Target, the co-chaperonin GroES: MAKVNIKPLEDKILVQANEAETTTASGLVIPDTAKEKPQEGTVVAVGPGRWDEDGEKRIPLDVAEGDTVIYSKYGGTEIKYNGEEYLILSARDVLAVVSK

Starting antibody Fv: VH: DVKLQESGGGLVQPGGSLKLSCAASGFTFSEYFMSWVRQTPEKRLEWVAYILPKGNVTYYPDTVKGRFTISRDNAKNTLYLQMNSLKEDTAMYYCARINTLLPGGKAMDVWGAGTTVTVSS VL: DIQMTQSPSSLSASLGGKVTITCKASQDIVKRVAWYQHKPGKGPRLLIHYASTLHPGIPSRFSGSGSGRDYSFSISNLEPEDIATYYCLQGYRGFTFGGGTKLEIK

Structure prediction before any mutation:
């Protein structure tokens, strides 16, 4: 069974989309626009964060491995790895973290 | 009732192999991350693997990477741990459900009672 | 890998008292800390997640706090059923348990 061994850089995250639906697993209604609809996905990996202004510390992401996120895939980079599709995007493109 | 029940533990010689199973009931198994955690004779808890709901992404610490394989059969509501090249792996092995929808990320919210693996010559 | 250093390794306290256990992470884990109670013969029991959020069904005498790398867990009004070993767990990247704290009631 193939394993994902991709380490995002800086503020990037690796996301696997949940099933492509017009609604999220949380029940949110996604606007019916063909180009830029938000999606729900699972965060598979997180980067170490950007350096602070002084270059002394990493600023960690407030998105963690395993989080369920709502995101726009605009500006993200799609990749295929061992037959599975993933998206690399900036944590800035995360719109929300889903919780119960 | 939400339940996890481990099985397949036993005595095995160094270099040997063993496959653990965990039967799940009382929840929609296919929607949860699942995990194996072990307690060593020194009473340390060590995470050994977790797996995404579809079974397509797996995670391991370096201590077991390449020797252990986590897998799941969602049709049977069963989690597995294949352990190969056994060495300093004597422990009580727990199956745990990971809830990823808790505020602030993932935590193991349901655990089994464990199954014992002893590696001895 | 993220390391979790838990202190102390053992504690002895009186019924009705209060104890505090700490965990220090090797990096900022942004409150991705859970606390567990473990008794022999049973699986661990989740008490607290996200550093301070009490899991449903857990008595309010259990509490947690912290941020960044430094986290604390306390039990007030100690009861005999609190005899157990307690563990912190980081869940920011993978999982790492602290070394555990064995609590005894004298």

The site centres on the GroES stretch from Pro60 to Thr68, where Glu65 meets both antibody chains. Around it lie strand residues such as Gln16, Val44, Val46 and Tyr86, and both ends of the target chain. Antibody residues carry H: for heavy or L: for light and are numbered sequentially along each chain; target residues have no prefix.

All structures and outcomes here come from computation rather than experiment. Each design is compared with the parent sequence, meaning the best one so far.

## Design 1: H:Lys54 and H:Gly55

Problem: Which way does predicted binding move with arginine in place of H:Lys54 and tyrosine in place of H:Gly55?

Solution: Sharply downward. In the parent's CDR-H2, H:Lys54 only grazes Glu19 and H:Gly55 has no lasting contact. The variant cannot be placed reliably on GroES, so its contacts are unknown. The loop may need glycine's small size or backbone freedom, but the two substitutions cannot be separated.

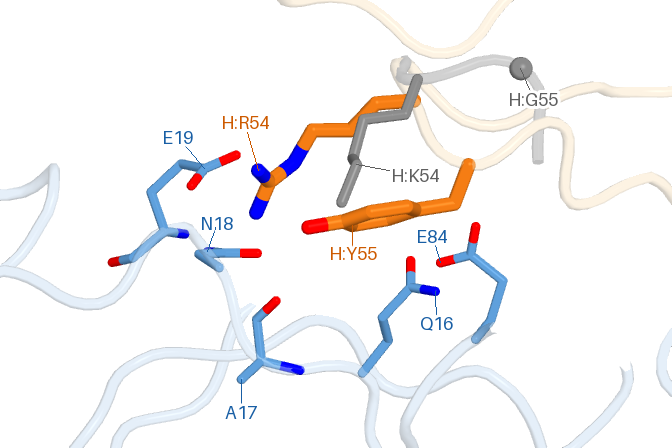
Arginine in place of H:Lys54 and tyrosine in place of H:Gly55, overlaid on the parent pose, with old side chains gray, new ones orange and target residues including Glu19 and Glu84 blue. The close-ups each come from a single predicted structure, whose polar contacts are dashed; the text follows the consensus of the predictions, so the two can differ.

## Design 2: H:Tyr50 and L:Arg93

Problem: What verdict would you give threonine in place of H:Tyr50 with phenylalanine in place of L:Arg93?

Solution: Very unfavourable; predicted binding falls steeply. H:Tyr50 in CDR-H2 hydrogen-bonds to Glu65, and L:Arg93 in CDR-L3 to the Val46 backbone. Threonine is probably too short to reach as tyrosine does, and phenylalanine's side chain has no hydrogen-bond donor. No dependable complex emerges to show which matters.

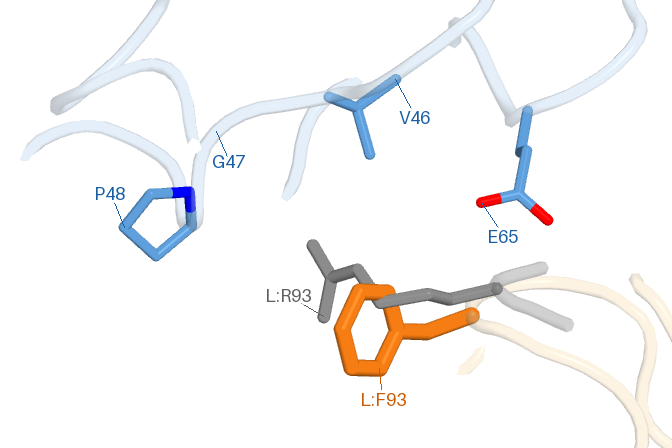
Phenylalanine in place of L:Arg93, overlaid on the parent pose with Val46, Pro48 and Glu65.

## Design 3: L:Arg93 and L:Gly94

Problem: With serine in place of both L:Arg93 and L:Gly94, is the variant a stronger or weaker predicted binder?

Solution: Stronger in the model, and both serines enter the parent sequence. L:Ser93 gives up arginine's bond to Val46 and just brushes Glu65, while L:Ser94 keeps glycine's backbone hydrogen bond to Glu65. Elsewhere, L:Arg32 loses its Asp62 salt bridge and its packing against Ala64. These contacts do not explain the gain; perhaps the serines steady CDR-L3.

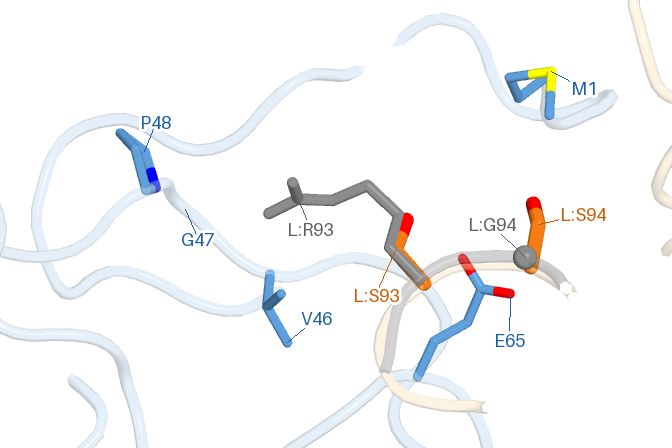
Serines in place of L:Arg93 and L:Gly94, with Val46, Pro48 and Glu65.

## Design 4: H:Val57 and H:Asn99

Problem: Is predicted binding preserved, improved or reduced with isoleucine in place of H:Val57 and aspartate in place of H:Asn99?

Solution: Improved, and both substitutions carry forward. In CDR-H3, H:Asn99 has no steady partner, whereas H:Asp99 forms a salt bridge with Lys100. In CDR-H2, isoleucine extends valine's light contact with Val4, Gln16 and Tyr86 to Ala2 and Val44. H:Phe33 loses its packing against Thr42. Charge pairing and a fuller hydrophobic fit could each contribute.

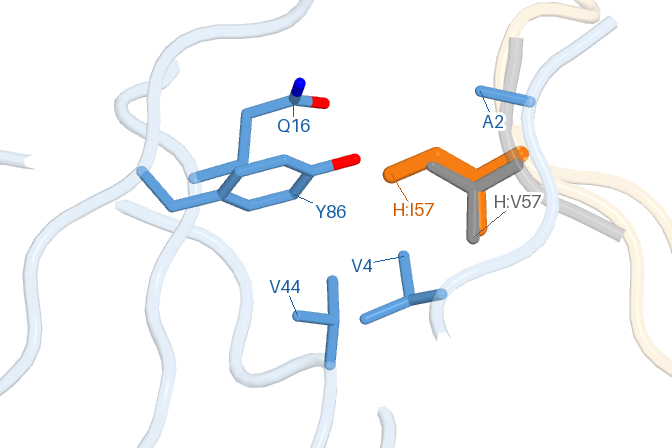
Isoleucine in place of H:Val57, with Ala2, Val4, Gln16, Val44 and Tyr86.

## Design 5: H:Tyr50 and H:Gly55

Problem: Would phenylalanine in place of H:Tyr50 and tyrosine in place of H:Gly55 be worth keeping?

Solution: No, predicted binding declines greatly, and the model finds no convincing placement. Phenylalanine keeps the ring but lacks the hydroxyl that can bond to Glu65. That is a plausible cost, although H:Tyr55, already part of a poor design, could also be responsible.

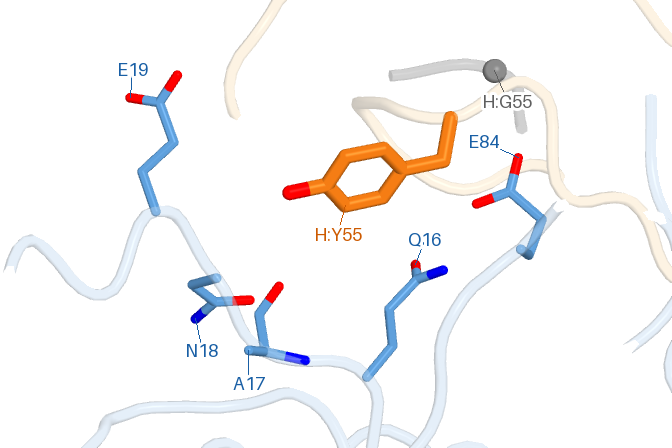
Tyrosine in place of H:Gly55, overlaid on the parent pose with Gln16, Glu19 and Glu84.

## Design 6: H:Leu52 and L:Ser93

Problem: What do you expect from phenylalanine in place of H:Leu52 and valine in place of L:Ser93?

Solution: Binding is predicted to be badly impaired. The parent's contacts here are faint: H:Leu52 in CDR-H2 skims Thr42, and L:Ser93 skims Glu65. A rigid ring or a branched valine might disturb its loop, but the variant's binding geometry is too uncertain to tell.

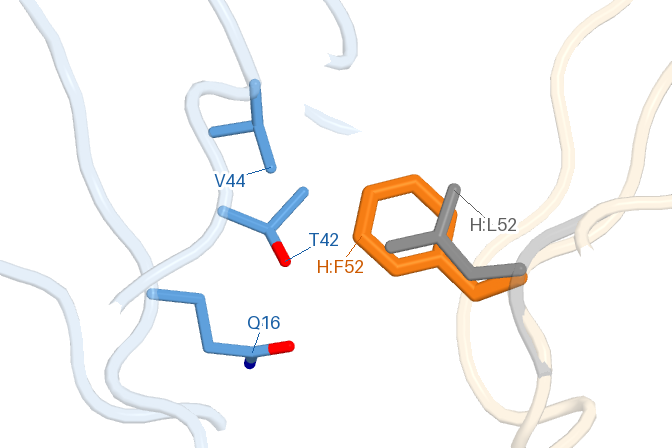
Phenylalanine in place of H:Leu52, overlaid on the parent pose with Gln16, Thr42 and Val44.

## Design 7: H:Leu101 and L:Ser93

Problem: Where does predicted binding go with glutamine in place of H:Leu101 and tyrosine in place of L:Ser93?

Solution: A long way down, with no trustworthy bound structure. H:Leu101 in CDR-H3 rests against Val98 and Lys100 and pairs backbones with Lys100. Polar glutamine may suit that surface less well, while tyrosine may fit poorly beside Glu65.

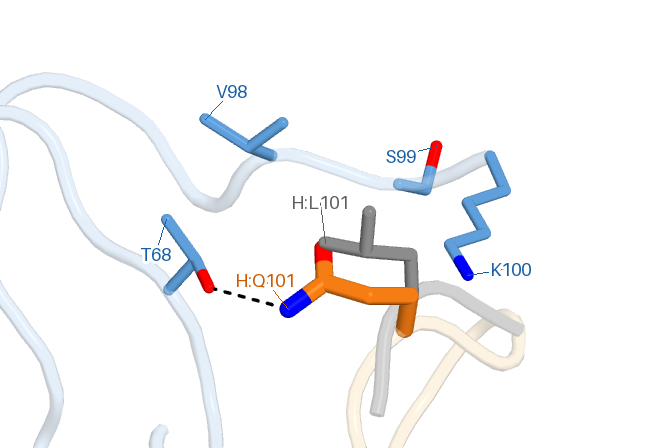
Glutamine in place of H:Leu101, with Thr68, Val98, Ser99 and Lys100.

## Design 8: H:Gly55 and L:Ser94

Problem: How would you judge threonine in place of H:Gly55 with aspartate in place of L:Ser94?

Solution: Strongly unfavourable for predicted binding, and the complex is left uncertain. The L:Ser94 backbone bonds to Glu65, so aspartate would bring one negative charge near another. Repulsion is a reasonable guess, as is strain from a branched residue replacing the CDR-H2 glycine.

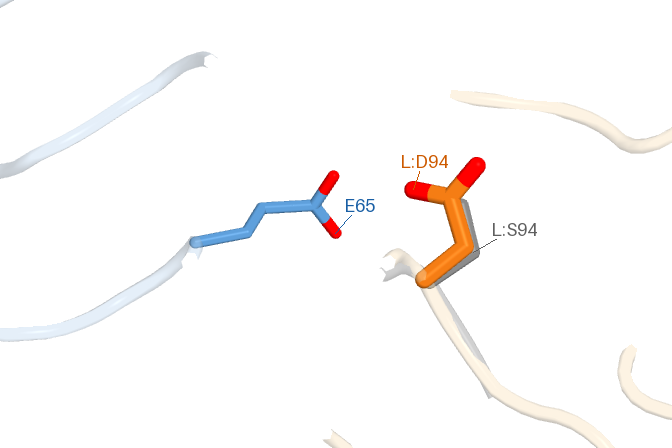
Aspartate in place of L:Ser94, overlaid on the parent pose with Glu65.

## Design 9: H:Ile57 and L:Ser94

Problem: Does valine in place of H:Ile57 with glycine in place of L:Ser94 make a stronger or weaker binder?

Solution: Weaker, by prediction. Both substitutions restore starting residues. H:Val57 settles against Val4 and Tyr86, and L:Gly94 retains the backbone bond to Glu65. H:Phe33 even gains packing against Thr42, as does H:Asn56 against Glu84, so the contacts leave the decline unexplained.

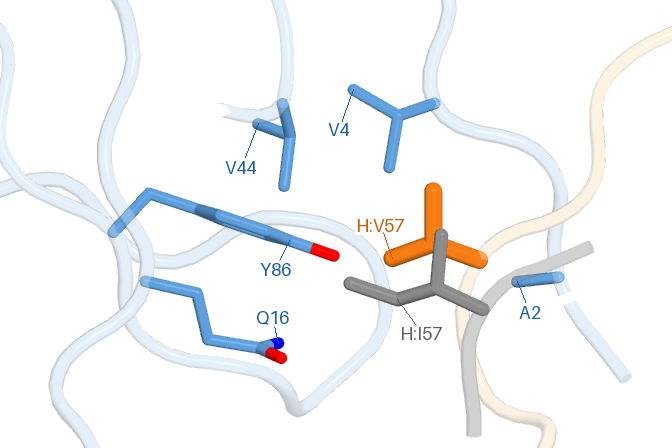
Valine in place of H:Ile57, with Val4, Val44 and Tyr86.

## Design 10: H:Phe33 and H:Tyr59

Problem: Do leucine in place of H:Phe33 and tryptophan in place of H:Tyr59 preserve, improve or reduce predicted binding?

Solution: They reduce it greatly. H:Phe33 in CDR-H1 lies against Gly66, where the absence of a side chain lets a flat ring approach closely. H:Tyr59 in CDR-H2 bonds to the Val44 backbone and leans on Glu65. Leucine lacks the ring and tryptophan the hydroxyl; either loss could matter, and there is no reliable structure to consult.

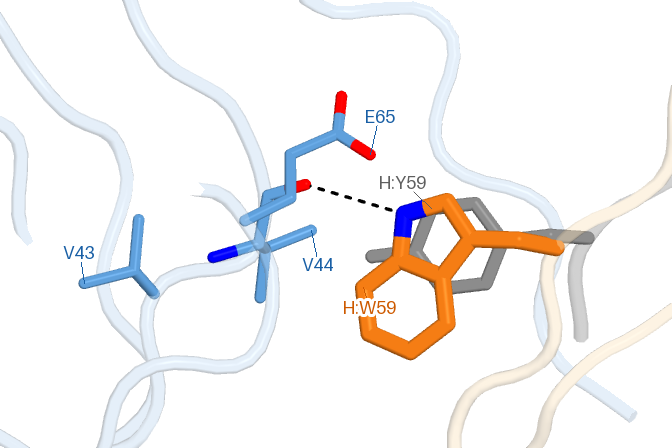
Tryptophan in place of H:Tyr59, with Val43, Val44 and Glu65.

## Design 11: H:Tyr32 and H:Tyr50

Problem: Is it worth adopting phenylalanine in place of H:Tyr32 and tryptophan in place of H:Tyr50?

Solution: No, modelled binding is much poorer. H:Phe32 in CDR-H1 loses tyrosine's glancing contact with Lys100. H:Trp50 presses against Glu65 without the former hydrogen bond. Glu65 also loses its salt bridge to H:Lys106 and its packing with H:Tyr59, and L:Tyr92 no longer rests on Val46. The larger ring probably disrupts this network, though it is not tested alone.

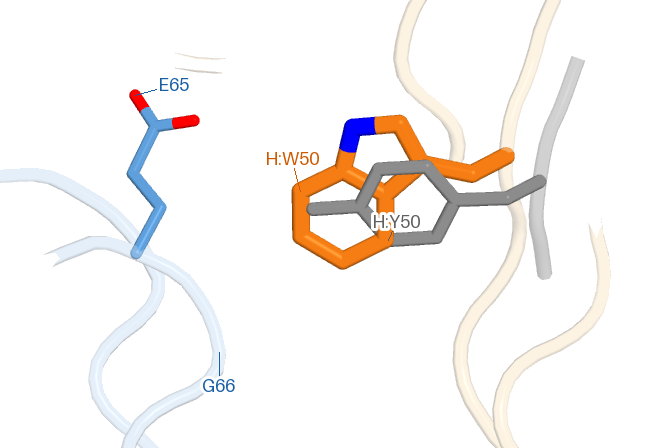
Tryptophan in place of H:Tyr50, with Glu65 and Gly66.

## Design 12: H:Ile57 and L:Ser93

Problem: What is the expected outcome of valine in place of both H:Ile57 and L:Ser93?

Solution: Binding is expected to be severely impaired. Both parent residues touch GroES only lightly, yet the variant finds no credible binding position. Since H:Val57 allows a defined complex in the starting antibody and Design 9, suspicion falls on L:Val93, whose hydrophobic branch may not suit the loop beside Glu65.

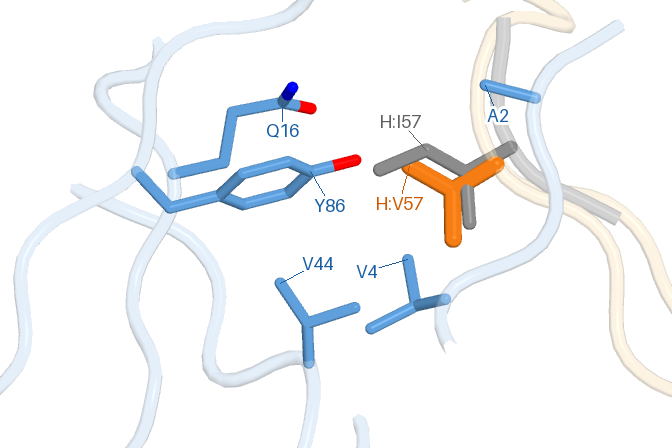
Valine in place of H:Ile57, with Val4, Gln16 and Tyr86.

## Design 13: H:Leu101 and L:Ser94

Problem: In which direction do glutamine in place of H:Leu101 and glycine in place of L:Ser94 move predicted binding?

Solution: Downward. H:Gln101 keeps its backbone bond and packing with Lys100 but loses Val98, consistent with a preference for a hydrophobic side chain. L:Gly94 still bonds to Glu65, though it may share the blame. The drop is milder than in Design 7, which also has this glutamine, suggesting that L:Tyr93 does harm there.

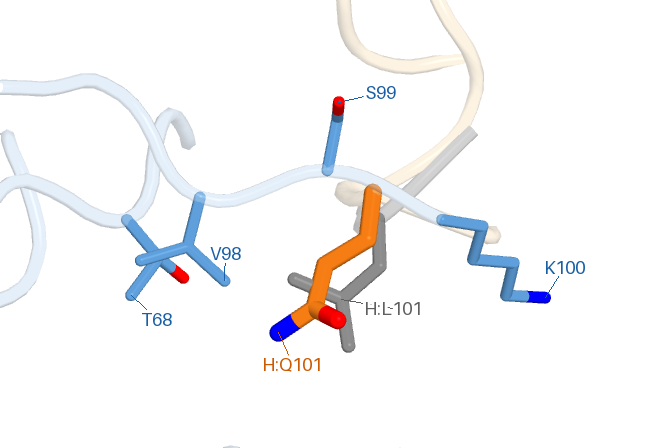
Glutamine in place of H:Leu101, with Thr68, Val98 and Lys100.

## Design 14: H:Ile57 and H:Thr58

Problem: What is your verdict on tryptophan in place of H:Ile57 with isoleucine in place of H:Thr58?

Solution: Unfavourable; predicted binding goes down. Light CDR-H2 contacts become firmer: H:Trp57 nestles against Val4, Leu14, Val44 and Tyr86 and hydrogen-bonds to Tyr86, while H:Ile58 sits against Met1. H:Phe33 and H:Asn56 gain packing with Thr42 and Glu84 respectively, but L:Tyr92 loses it with Val46. The added bulk may shift the antibody at the light chain's expense.

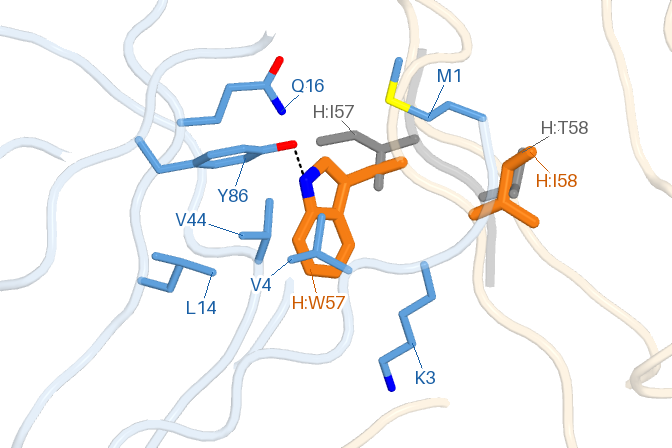
Tryptophan in place of H:Ile57 and isoleucine in place of H:Thr58, with Met1, Val4, Leu14, Val44 and Tyr86.

## Design 15: L:Ser93 and L:Ser94

Problem: Is predicted binding stronger or weaker with glycine in place of both L:Ser93 and L:Ser94?

Solution: Weaker. L:Gly93 still brushes Glu65 and L:Gly94 keeps its backbone bond, while CDR-H2 adds packing against Glu65, Glu84 and Tyr86. No lost contact accounts for the result. Adjacent glycines may make the loop too flexible, which would fit the declines with L:Gly94 in Designs 9 and 13.

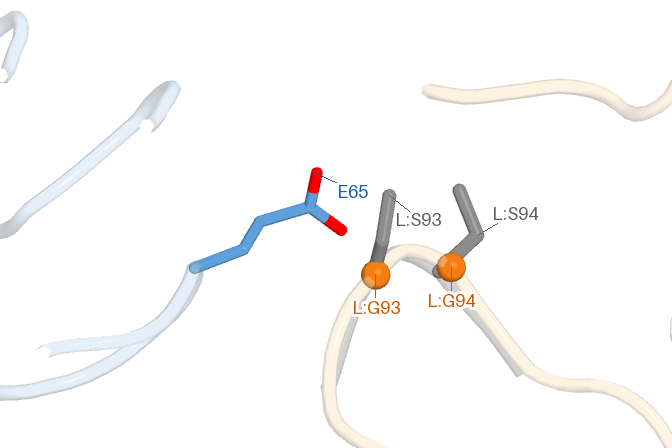
Glycines in place of L:Ser93 and L:Ser94, with Glu65.

## Design 16: H:Asn56 and L:Thr53

Problem: Is predicted binding preserved, improved or reduced by serine in place of H:Asn56 and lysine in place of L:Thr53?

Solution: Heavily reduced, with no well-defined complex. H:Asn56 in CDR-H2 pairs backbones with Ala2 and hydrogen-bonds to Gln16, which the shorter serine may fail to reach. L:Thr53 in CDR-L2 has no persistent contact, but an effect of the new charge cannot be excluded.

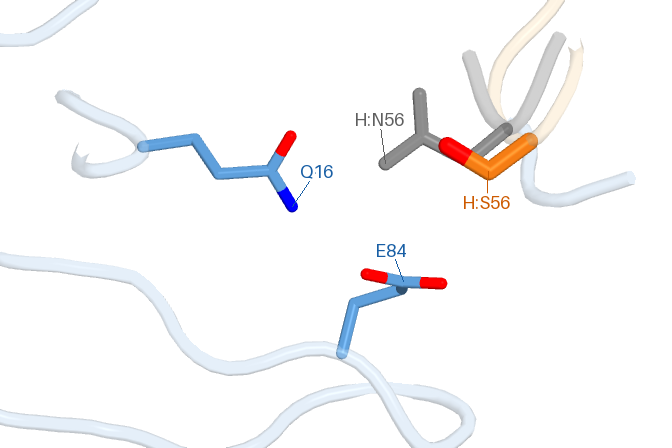
Serine in place of H:Asn56, overlaid on the parent pose with Gln16 and Glu84.

## What GroES asks of a binder

The best overall is Design 4, carrying H:Ile57, H:Asp99, L:Ser93 and L:Ser94. It is predicted to bind far better than the starting antibody, with moderate confidence in the modelled interface.

Its sequence: VH: DVKLQESGGGLVQPGGSLKLSCAASGFTFSEYFMSWVRQTPEKRLEWVAYILPKGNITYYPDTVKGRFTISRDNAKNTLYLQMNSLKEDTAMYYCARIDTLLPGGKAMDVWGAGTTVTVSS VL: DIQMTQSPSSLSASLGGKVTITCKASQDIVKRVAWYQHKPGKGPRLLIHYASTLHPGIPSRFSGSGSGRDYSFSISNLEPEDIATYYCLQGYSSFTFGGGTKLEIK

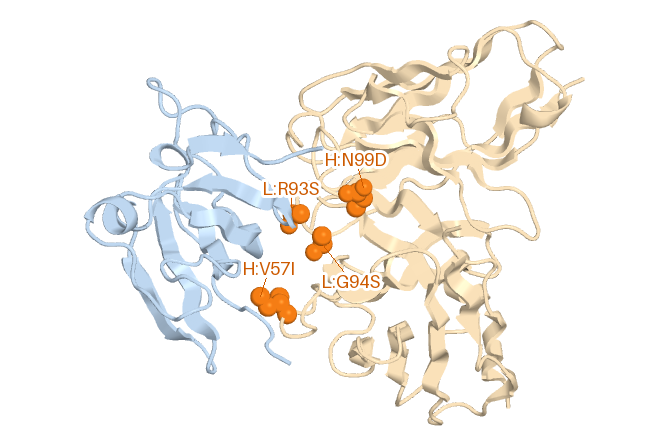
The whole final complex, with GroES pale blue, the antibody pale orange and side chains that differ from the start as orange spheres.

The predictions favour an intact network around Glu65: a hydrogen bond from H:Tyr50, a salt bridge from H:Lys106, packing from H:Tyr59, and backbone bonds from L:Tyr92 and L:Ser94. Nearby, the best model keeps the H:Phe33 ring against Gly66 and the positive L:Arg32 paired with Asp67.

At the target's C-terminus, they favour an acid at H:99 facing Lys100 and a hydrophobic leucine at H:101 against Val98. Near the N-terminus, they favour hydrogen-bonding asparagine at H:56 and a medium-sized aliphatic side chain at H:57. Small, polar serines do best at L:93 and L:94.

The predictions discourage replacing H:Tyr50 or H:Gly55, putting valine or an aromatic residue at L:93, and using aspartate or glycine at L:94. Every substitution comes paired with another, so these preferences remain inferences. Extra packing alone is a poor guide here, since several designs gain it and still lose predicted binding.